Editing a minibinder against bacterial SsrA-binding protein

The starting design was an 86-residue helical minibinder, modelled with its third and fourth helices lying against the target, the bacterial SsrA-binding protein.

Target sequence: MKVIASNKKARFDFDVLEEIEAGIILTGAEVKSLRQARVSFKNSYALIMEDKVVLKYLHISPYKFADNKSYDETRERILLLNKKEIAKLENKLNTAGLTLVPLSLYFKKGLVKVNLGLVRGRKSHDKRAVLKERTQNLEAKKAMKYY

Starting binder sequence: MNIVEKYLKDVQENSKSADLRLFAKNLRKAGVGKGIEHDKDLMSEVLYEVKYEASKTSDKTYEFYKIMEELFDKAEELIEEEEAEQ

The two are predicted to dock like this:
Amino acid sequence: MKVIASNKKARFDFDVLEEIEAGIILTGAEVKSLRQARVSFKNSYALIMEDKVVLKYLHISPYKFADNKSYDETRERILLLNKKEIAKLENKLNTAGLTLVPLSLYFKKGLVKVNLGLVRGRKSHDKRAVLKERTQNLEAKKAMKYY
Amino acid sequence: MNIVEKYLKDVQENSKSADLRLFAKNLRKAGVGKGIEHDKDLMSEVLYEVKYEASKTSDKTYEFYKIMEELFDKAEELIEEEEAEQ
Repeated sequence: MKVIASNKKARFDFDVLEEIEAGIILTGAEVKSLRQARVSFKNSYALIMEDKVVLKYLHISPYKFADNKSYDETRERILLLNKKEIAKLENKLNTAGLTLVPLSLYFKKGLVKVNLGLVRGRKSHDKRAVLKERTQNLEAKKAMKYY
Repeated sequence: MNIVEKYLKDVQENSKSADLRLFAKNLRKAGVGKGIEHDKDLMSEVLYEVKYEASKTSDKTYEFYKIMEELFDKAEELIEEEEAEQ
């Protein structure tokens, strides 16, 4: 398994309830761009439409040596899950406040996989506690450095 | 005939789905089973491009993807067998 990119902001912004591996429909040129880690998760999310899982706003940069005249970097992409998996996700998404977000992209046996997260927004109090812990850890490291 | 080509020929000749038969035919035309299966990066690029084009006119995209998974498993097996014979 070779990690292409991880969505650190999503893991900070959300409580991750479940993770599921999905395939993704790509062009050959997009696969080449992903080998160079030319991808961004910014503003990306997934939803279920008519028994399909659609990933929105995943940015894959154009591959330099491909025909890019009509290439849309943030085109919608279909995620590949079996029917059982889609039904389970759809049932769980009926719960208020739950969202699907991509948590990472990786190569597995030559195939690109998406780690898809079923997530819930963190409360402001919880985010403050995470930020406080990170700040305290940084200050502790600085104090140790001077001693 | 290696195990990758045997698998694709079987799909092309015996699948009940015309879409899957055509998908296998196009993969063979692109060189899968004829040597590219030894180059994992080229194999991946070719498989994704053929599947992307096939998915424009077929609702069998998940089945195409499952065939791709099997092809990579067969390609890995082929390489391991060849290395064991050295």

On helix 3, binder Tyr48 lay against target Leu26, Val31, Leu111 and Val112, while Asp41 and Glu45 paired with target Arg35 and Lys32. Helix 4 stretched from Tyr62, near target Leu80, to Phe72 and Asp73, near target Lys109. Every structure and binding effect described here was computed, not measured. Each candidate was made from, and compared with, the best design so far, called the parent.

The first candidate, Y62E, ranked far worse than the parent. Binder Tyr62, on helix 4, had rested against target Leu80, Leu81 and Asn82, and with glutamate there the complex could not be modelled reliably. A charged carboxylate was probably a poor substitute for a broad ring beside those leucines.

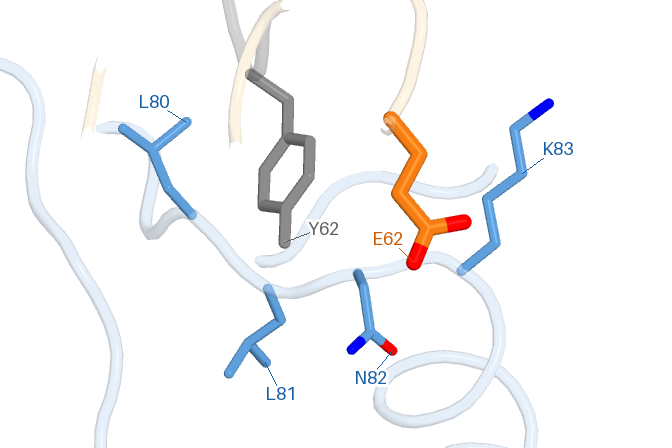
Y62E overlaid on the parent's pose near target Leu80, Leu81 and Asn82, with the old side chain gray, the new one orange and target residues blue. These views use one predicted model apiece and draw its polar contacts as dashes; the text counts only contacts that most of the models share.

E49R was expected to be a much weaker binder. Binder Glu49, on helix 3, had hydrogen-bonded to the backbone of target Gly28, and the arginine version found no dependable placement. Glutamate can accept a hydrogen bond from a backbone NH, whereas arginine's side chain is a donor, which may explain the loss.

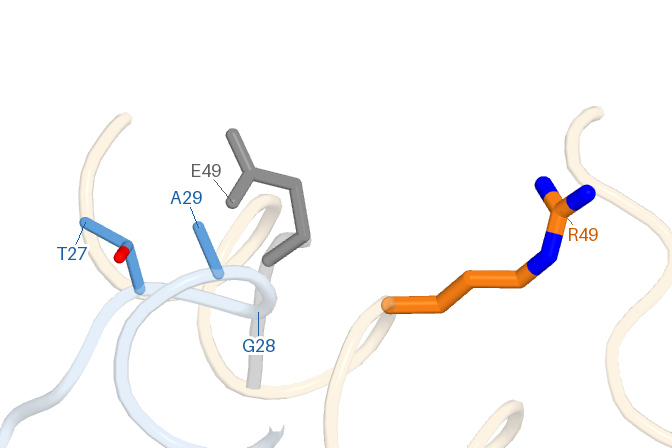
E49R on the parent's pose, beside target Thr27, Gly28 and Ala29.

With E69Y, the candidate underperformed badly in silico. Binder Glu69, on helix 4, had lain against target Leu111 and formed a salt bridge with Lys113. Tyrosine brought bulk without the negative charge, a plausible reason that no convincing complex emerged.

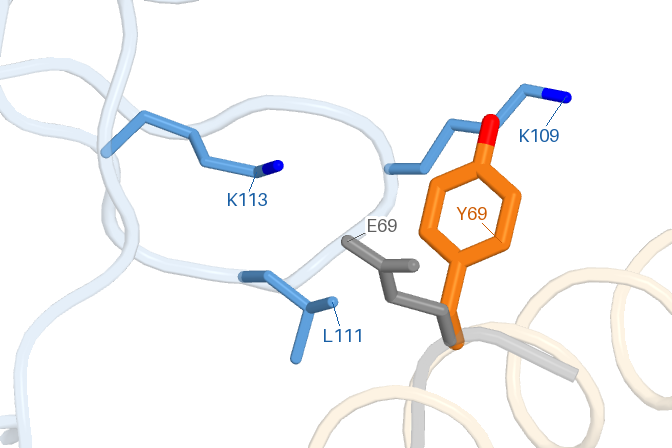
E69Y with target Lys109, Leu111 and Lys113.

Y52Q and E76Q together were predicted to impair binding severely. Binder Tyr52, on helix 3, had covered target Leu26 and Thr27, while Glu76, on helix 4, only grazed Lys109. The candidate's position on the target was uncertain, and this comparison could not divide the blame between replacing a ring and removing a charge.

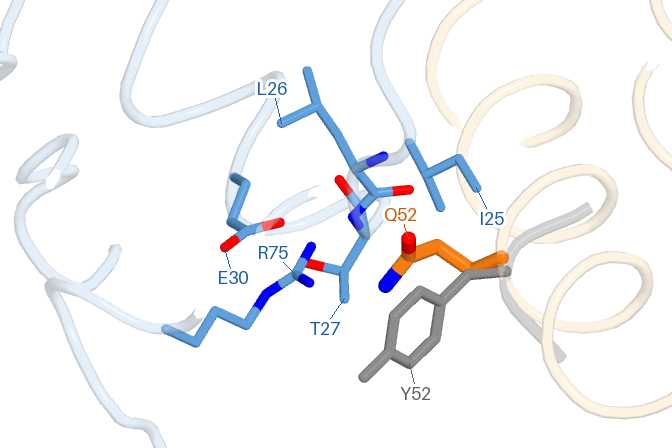
Y52Q on the parent's pose, near target Ile25, Leu26, Thr27 and Arg75.

Y65F outperformed the parent in silico and took its place. Binder Tyr65, on helix 4, had touched target Gly23 and Leu80 and hydrogen-bonded to the backbone of Val112. Phenylalanine, lacking the hydroxyl, gave up that bond but kept the packing and extended it to Leu111 and Lys113. Nonpolar contact seemed to be worth more here than the hydrogen bond.

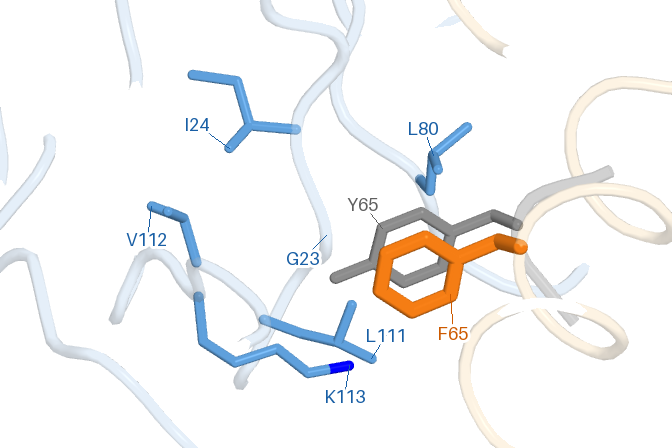
Y65F among target Gly23, Leu80, Leu111, Val112 and Lys113.

The pair E45K and D73N ranked far below the new parent. There, binder Glu45 formed salt bridges with target Lys32 and Arg35, and Asp73 formed one with Lys109. The edits reversed one charge and neutralized the other, and no trustworthy pose remained. Poorer charge matching was a likely cause, though neither edit was tested alone.

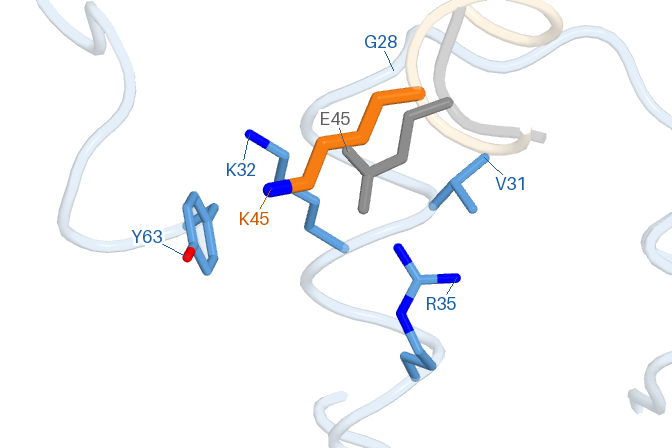
E45K on the parent's pose, near target Val31, Lys32 and Arg35.

F72Q with D73E was expected to hurt greatly. Binder Phe72, on helix 4, had lain across target Lys109, Gly110 and Leu111, next to the salt bridge from Asp73. Glutamine offered less nonpolar surface, and glutamate held the same charge on a longer arm. Either could have contributed to the lack of a reliable complex.

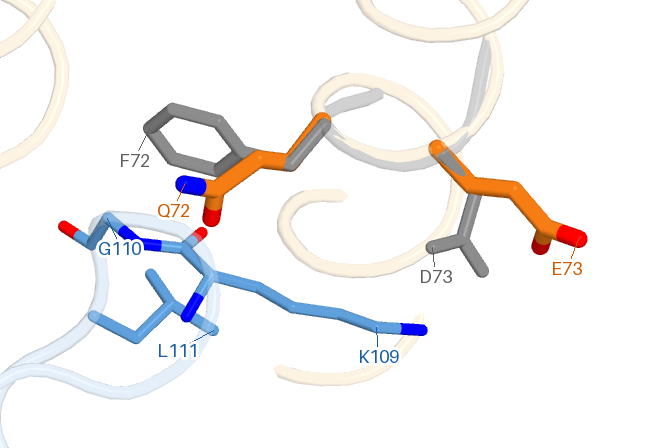
F72Q and D73E on the parent's pose, beside target Lys109, Gly110 and Leu111.

The candidate carrying V46T and F64M ranked far better and became the parent. Neither binder position, 46 on helix 3 or 64 on helix 4, touched the target consistently before or after, so the contacts did not explain the gain. A polar threonine and a flexible methionine might have altered how the binder's own helices fitted together, but their separate contributions were unknown.

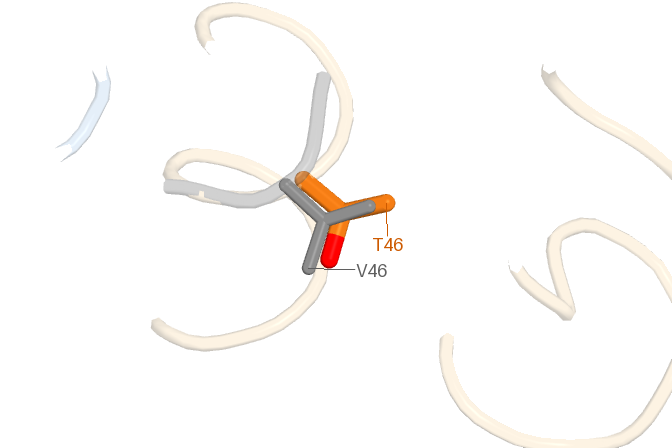
V46T, with no target residue close enough to be drawn.

Combining S44A and F72L gave a candidate expected to be a far weaker binder. Binder Ser44, on helix 3, had hydrogen-bonded to the backbone of target Gly110, which alanine's side chain cannot do. Leucine put a smaller, branched group where Phe72 had covered the same target loop. Both edits thus bore on one patch, and the binder could no longer be placed with confidence.

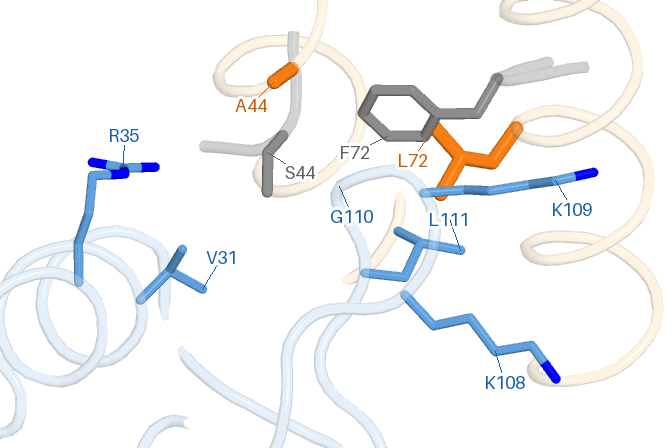
S44A and F72L on the parent's pose, near target Arg35, Lys109, Gly110 and Leu111.

Y48S was predicted to impair binding sharply. Binder Tyr48 had packed against target Leu26, Val31, Leu111 and Val112 and hydrogen-bonded to the Val112 backbone. Serine only brushed Leu26, Thr27 and Val31, and the binder shifted. Packing was also lost between binder Glu45 and target Arg35, Tyr52 and target Leu26, and Phe65 and target Gly23. Serine was apparently too short to anchor the helix.

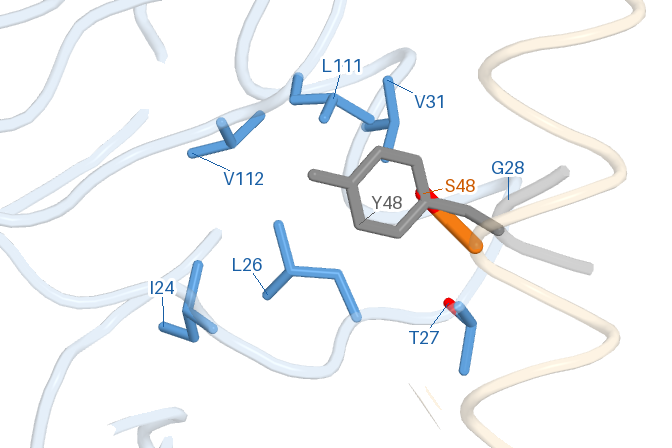
Y48S with target Leu26, Thr27, Val31, Leu111 and Val112.

On its own, F72M underperformed by a wide margin in silico and yielded no credible pose. Methionine is nonpolar but lacks the flat, rigid face that binder Phe72 had laid over target Lys109, Gly110 and Leu111. That shape appeared to matter, at least in this parent.

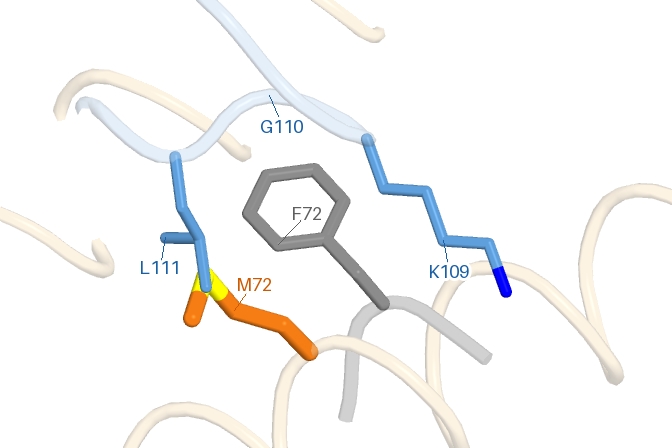
F72M on the parent's pose, beside target Lys109, Gly110 and Leu111.

E76D ranked much worse. At binder position 76, glutamate and aspartate alike made only glancing contact with target Lys109, so the interface offered no explanation. Aspartate is generally less favorable within a helix, but that remained a guess at the cause.

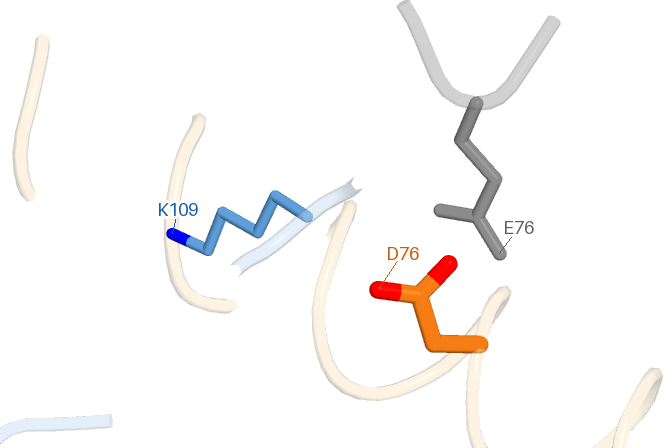
E76D near target Lys109, with the old binder laid onto the new pose.

Y52Q, this time alone, was expected to hurt considerably. In this parent, binder Tyr52 rested on target Ile25, Leu26 and Thr27, and glutamine left the pose in doubt. The edit was therefore damaging without E76Q, perhaps because a polar amide sat poorly against this stretch of loop.

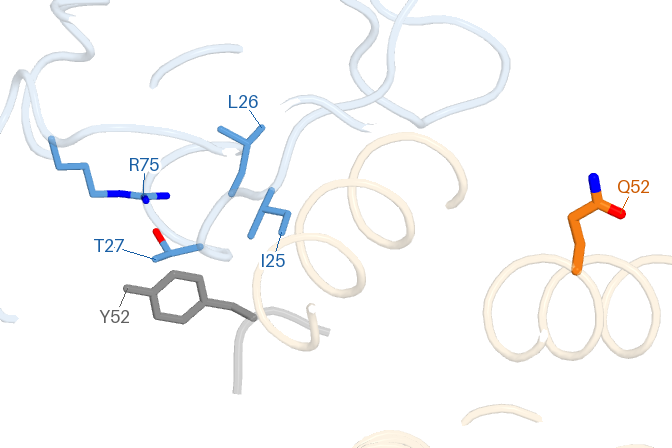
Y52Q on the parent's pose, with target Ile25, Leu26, Thr27 and Arg75.

The Y48R candidate was expected to be a substantially weaker binder, and its complex was not reliably resolved. Arginine had length, but it would have brought a positive charge into the nonpolar site that binder Tyr48 occupied among target Leu26, Val31, Leu111 and Val112. Burying that charge was probably costly.

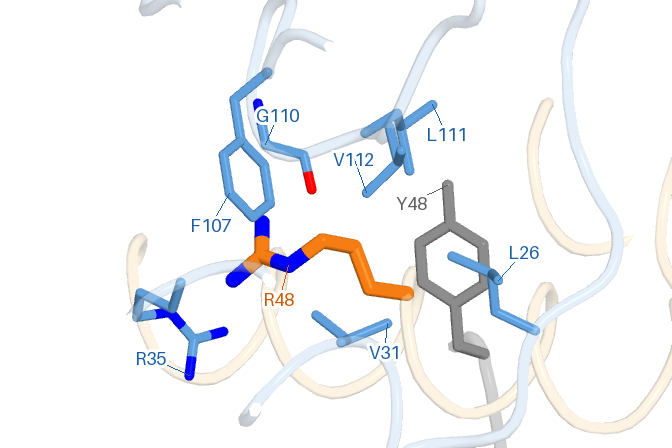
Y48R on the parent's pose, among target Leu26, Val31, Arg35, Leu111 and Val112.

K51L was predicted to improve binding and was carried forward. Binder Lys51, on helix 3, had hydrogen-bonded to the backbone of target Ile24 in the starting design, but by now only skimmed Ile25 and Leu80. Leucine packed against Ile25, so the gain plausibly came from exchanging a poorly engaged charge for a nonpolar contact.

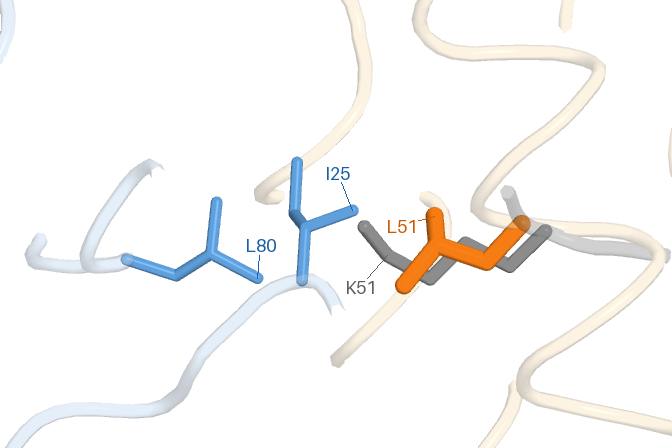
K51L beside target Ile25 and Leu80.

L51I ranked about level with the parent, which was retained. Isoleucine at binder position 51 did not sustain leucine's contact with target Ile25. This tempered the previous reading: removing lysine, or simply being nonpolar, may have mattered more than that particular contact.

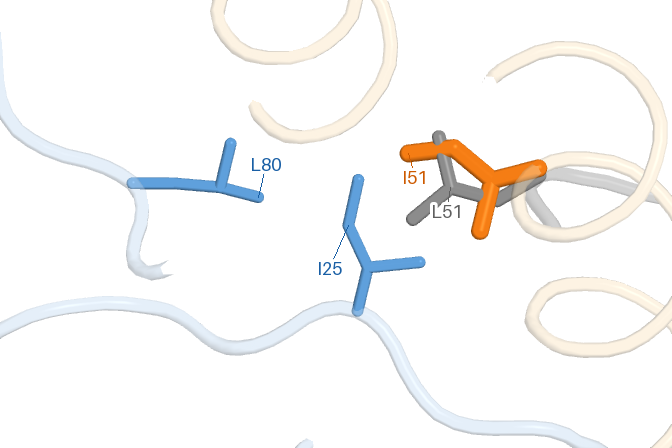
L51I beside target Ile25 and Leu80.

Y52A was expected neither to help nor to hurt much, and was not adopted. Binder Tyr52 had contacted target Leu26 and Thr27, while alanine reached only Thr27. The ring was thus dispensable in this parent. Glutamine's earlier losses may have reflected its polar group more than the missing ring, although those parents also lacked Leu51.

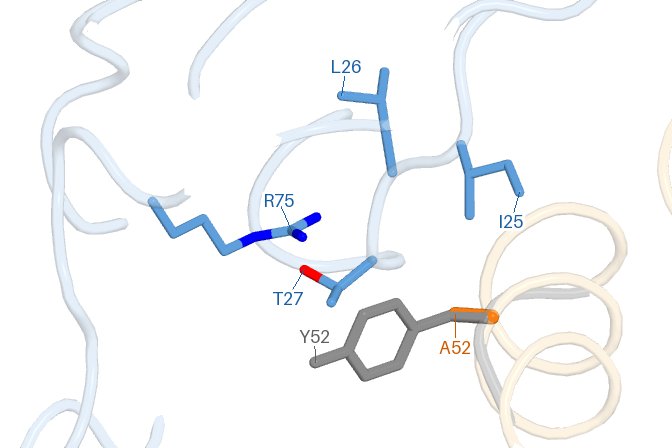
Y52A with target Ile25, Leu26, Thr27 and Arg75.

Together, Y48V and E69I underperformed heavily in silico, with no dependable pose. Valine could not reproduce binder Tyr48's hydrogen bond to target Val112 and had less reach toward Leu26, Val31 and Leu111. Isoleucine could not form binder Glu69's salt bridge with target Lys113. Other single edits had ranked poorly at both positions, so either might have been responsible.

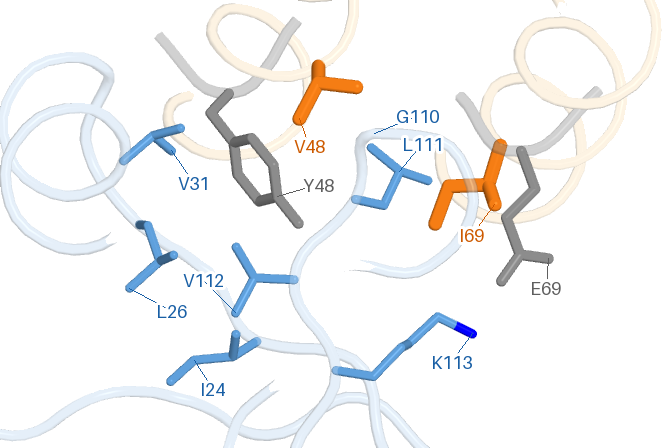
Y48V and E69I on the parent's pose, near target Leu26, Val31, Leu111, Val112 and Lys113.

Y48Q with F72M performed about as well as the parent in silico and did not replace it. Binder Gln48 lost tyrosine's contacts with target Leu111 and Val112, but still packed on Leu26 and Val31 and hydrogen-bonded to the backbones of Ile24 and Leu26. Met72 kept target Gly110 and Leu111 but lost Lys109. Elsewhere, binder Ser44 gained a hydrogen bond to target Arg35, while Glu45 reached target Val31 and Tyr52 reached target Arg75. These contacts may have offset the cost seen earlier for F72M, but the parent had also gained Leu51, so Gln48 could not be credited alone.

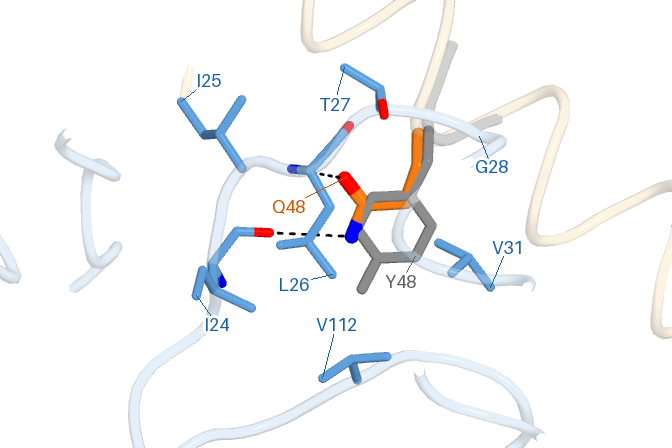
Y48Q with target Ile24, Leu26, Val31 and Val112.

The best design overall carried V46T, K51L, F64M and Y65F. It ranked far better than the start, and its interface was predicted with confidence.

Final binder sequence: MNIVEKYLKDVQENSKSADLRLFAKNLRKAGVGKGIEHDKDLMSETLYEVLYEASKTSDKTYEMFKIMEELFDKAEELIEEEEAEQ

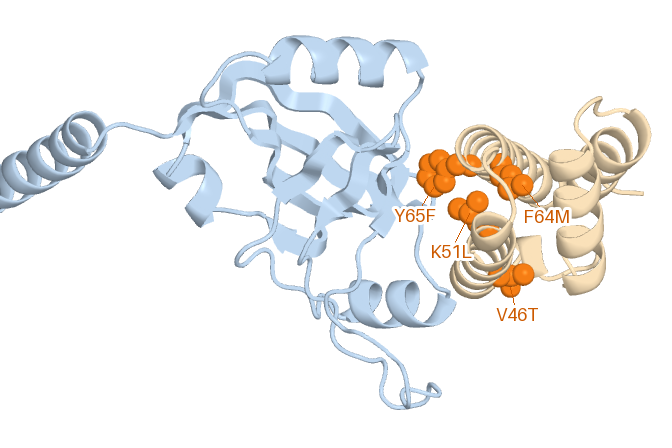
The whole final complex, with the target pale blue, the binder pale orange and side chains that differ from the start as orange spheres.

Against this target, the predictions favored a largely nonpolar center bordered by acidic residues. Binder position 48 was best served by a sizeable, uncharged side chain able to pack on target Leu26 and Val31 and hydrogen-bond to backbone: tyrosine, or glutamine in one combination. Tyr62 suited the patch around target Leu80, Phe65 suited the surface between Leu80 and Leu111, and Phe72 was the safest choice over Gly110. Position 51 favored leucine or isoleucine, while 52 accepted tyrosine or alanine. Away from the interface, Thr46 and Met64 were favored as a pair.

Around the center, the predictions favored keeping binder Glu49 at the backbone of target Gly28 and Glu69 opposite Lys113. Evidence was less direct for Asp41, which was never edited, and for Ser44, Glu45 and Asp73, which were edited only in pairs. The models argued against serine or arginine at 48, arginine at 49, glutamine at 52, glutamate at 62, tyrosine at 69 and, for unclear reasons, aspartate at 76.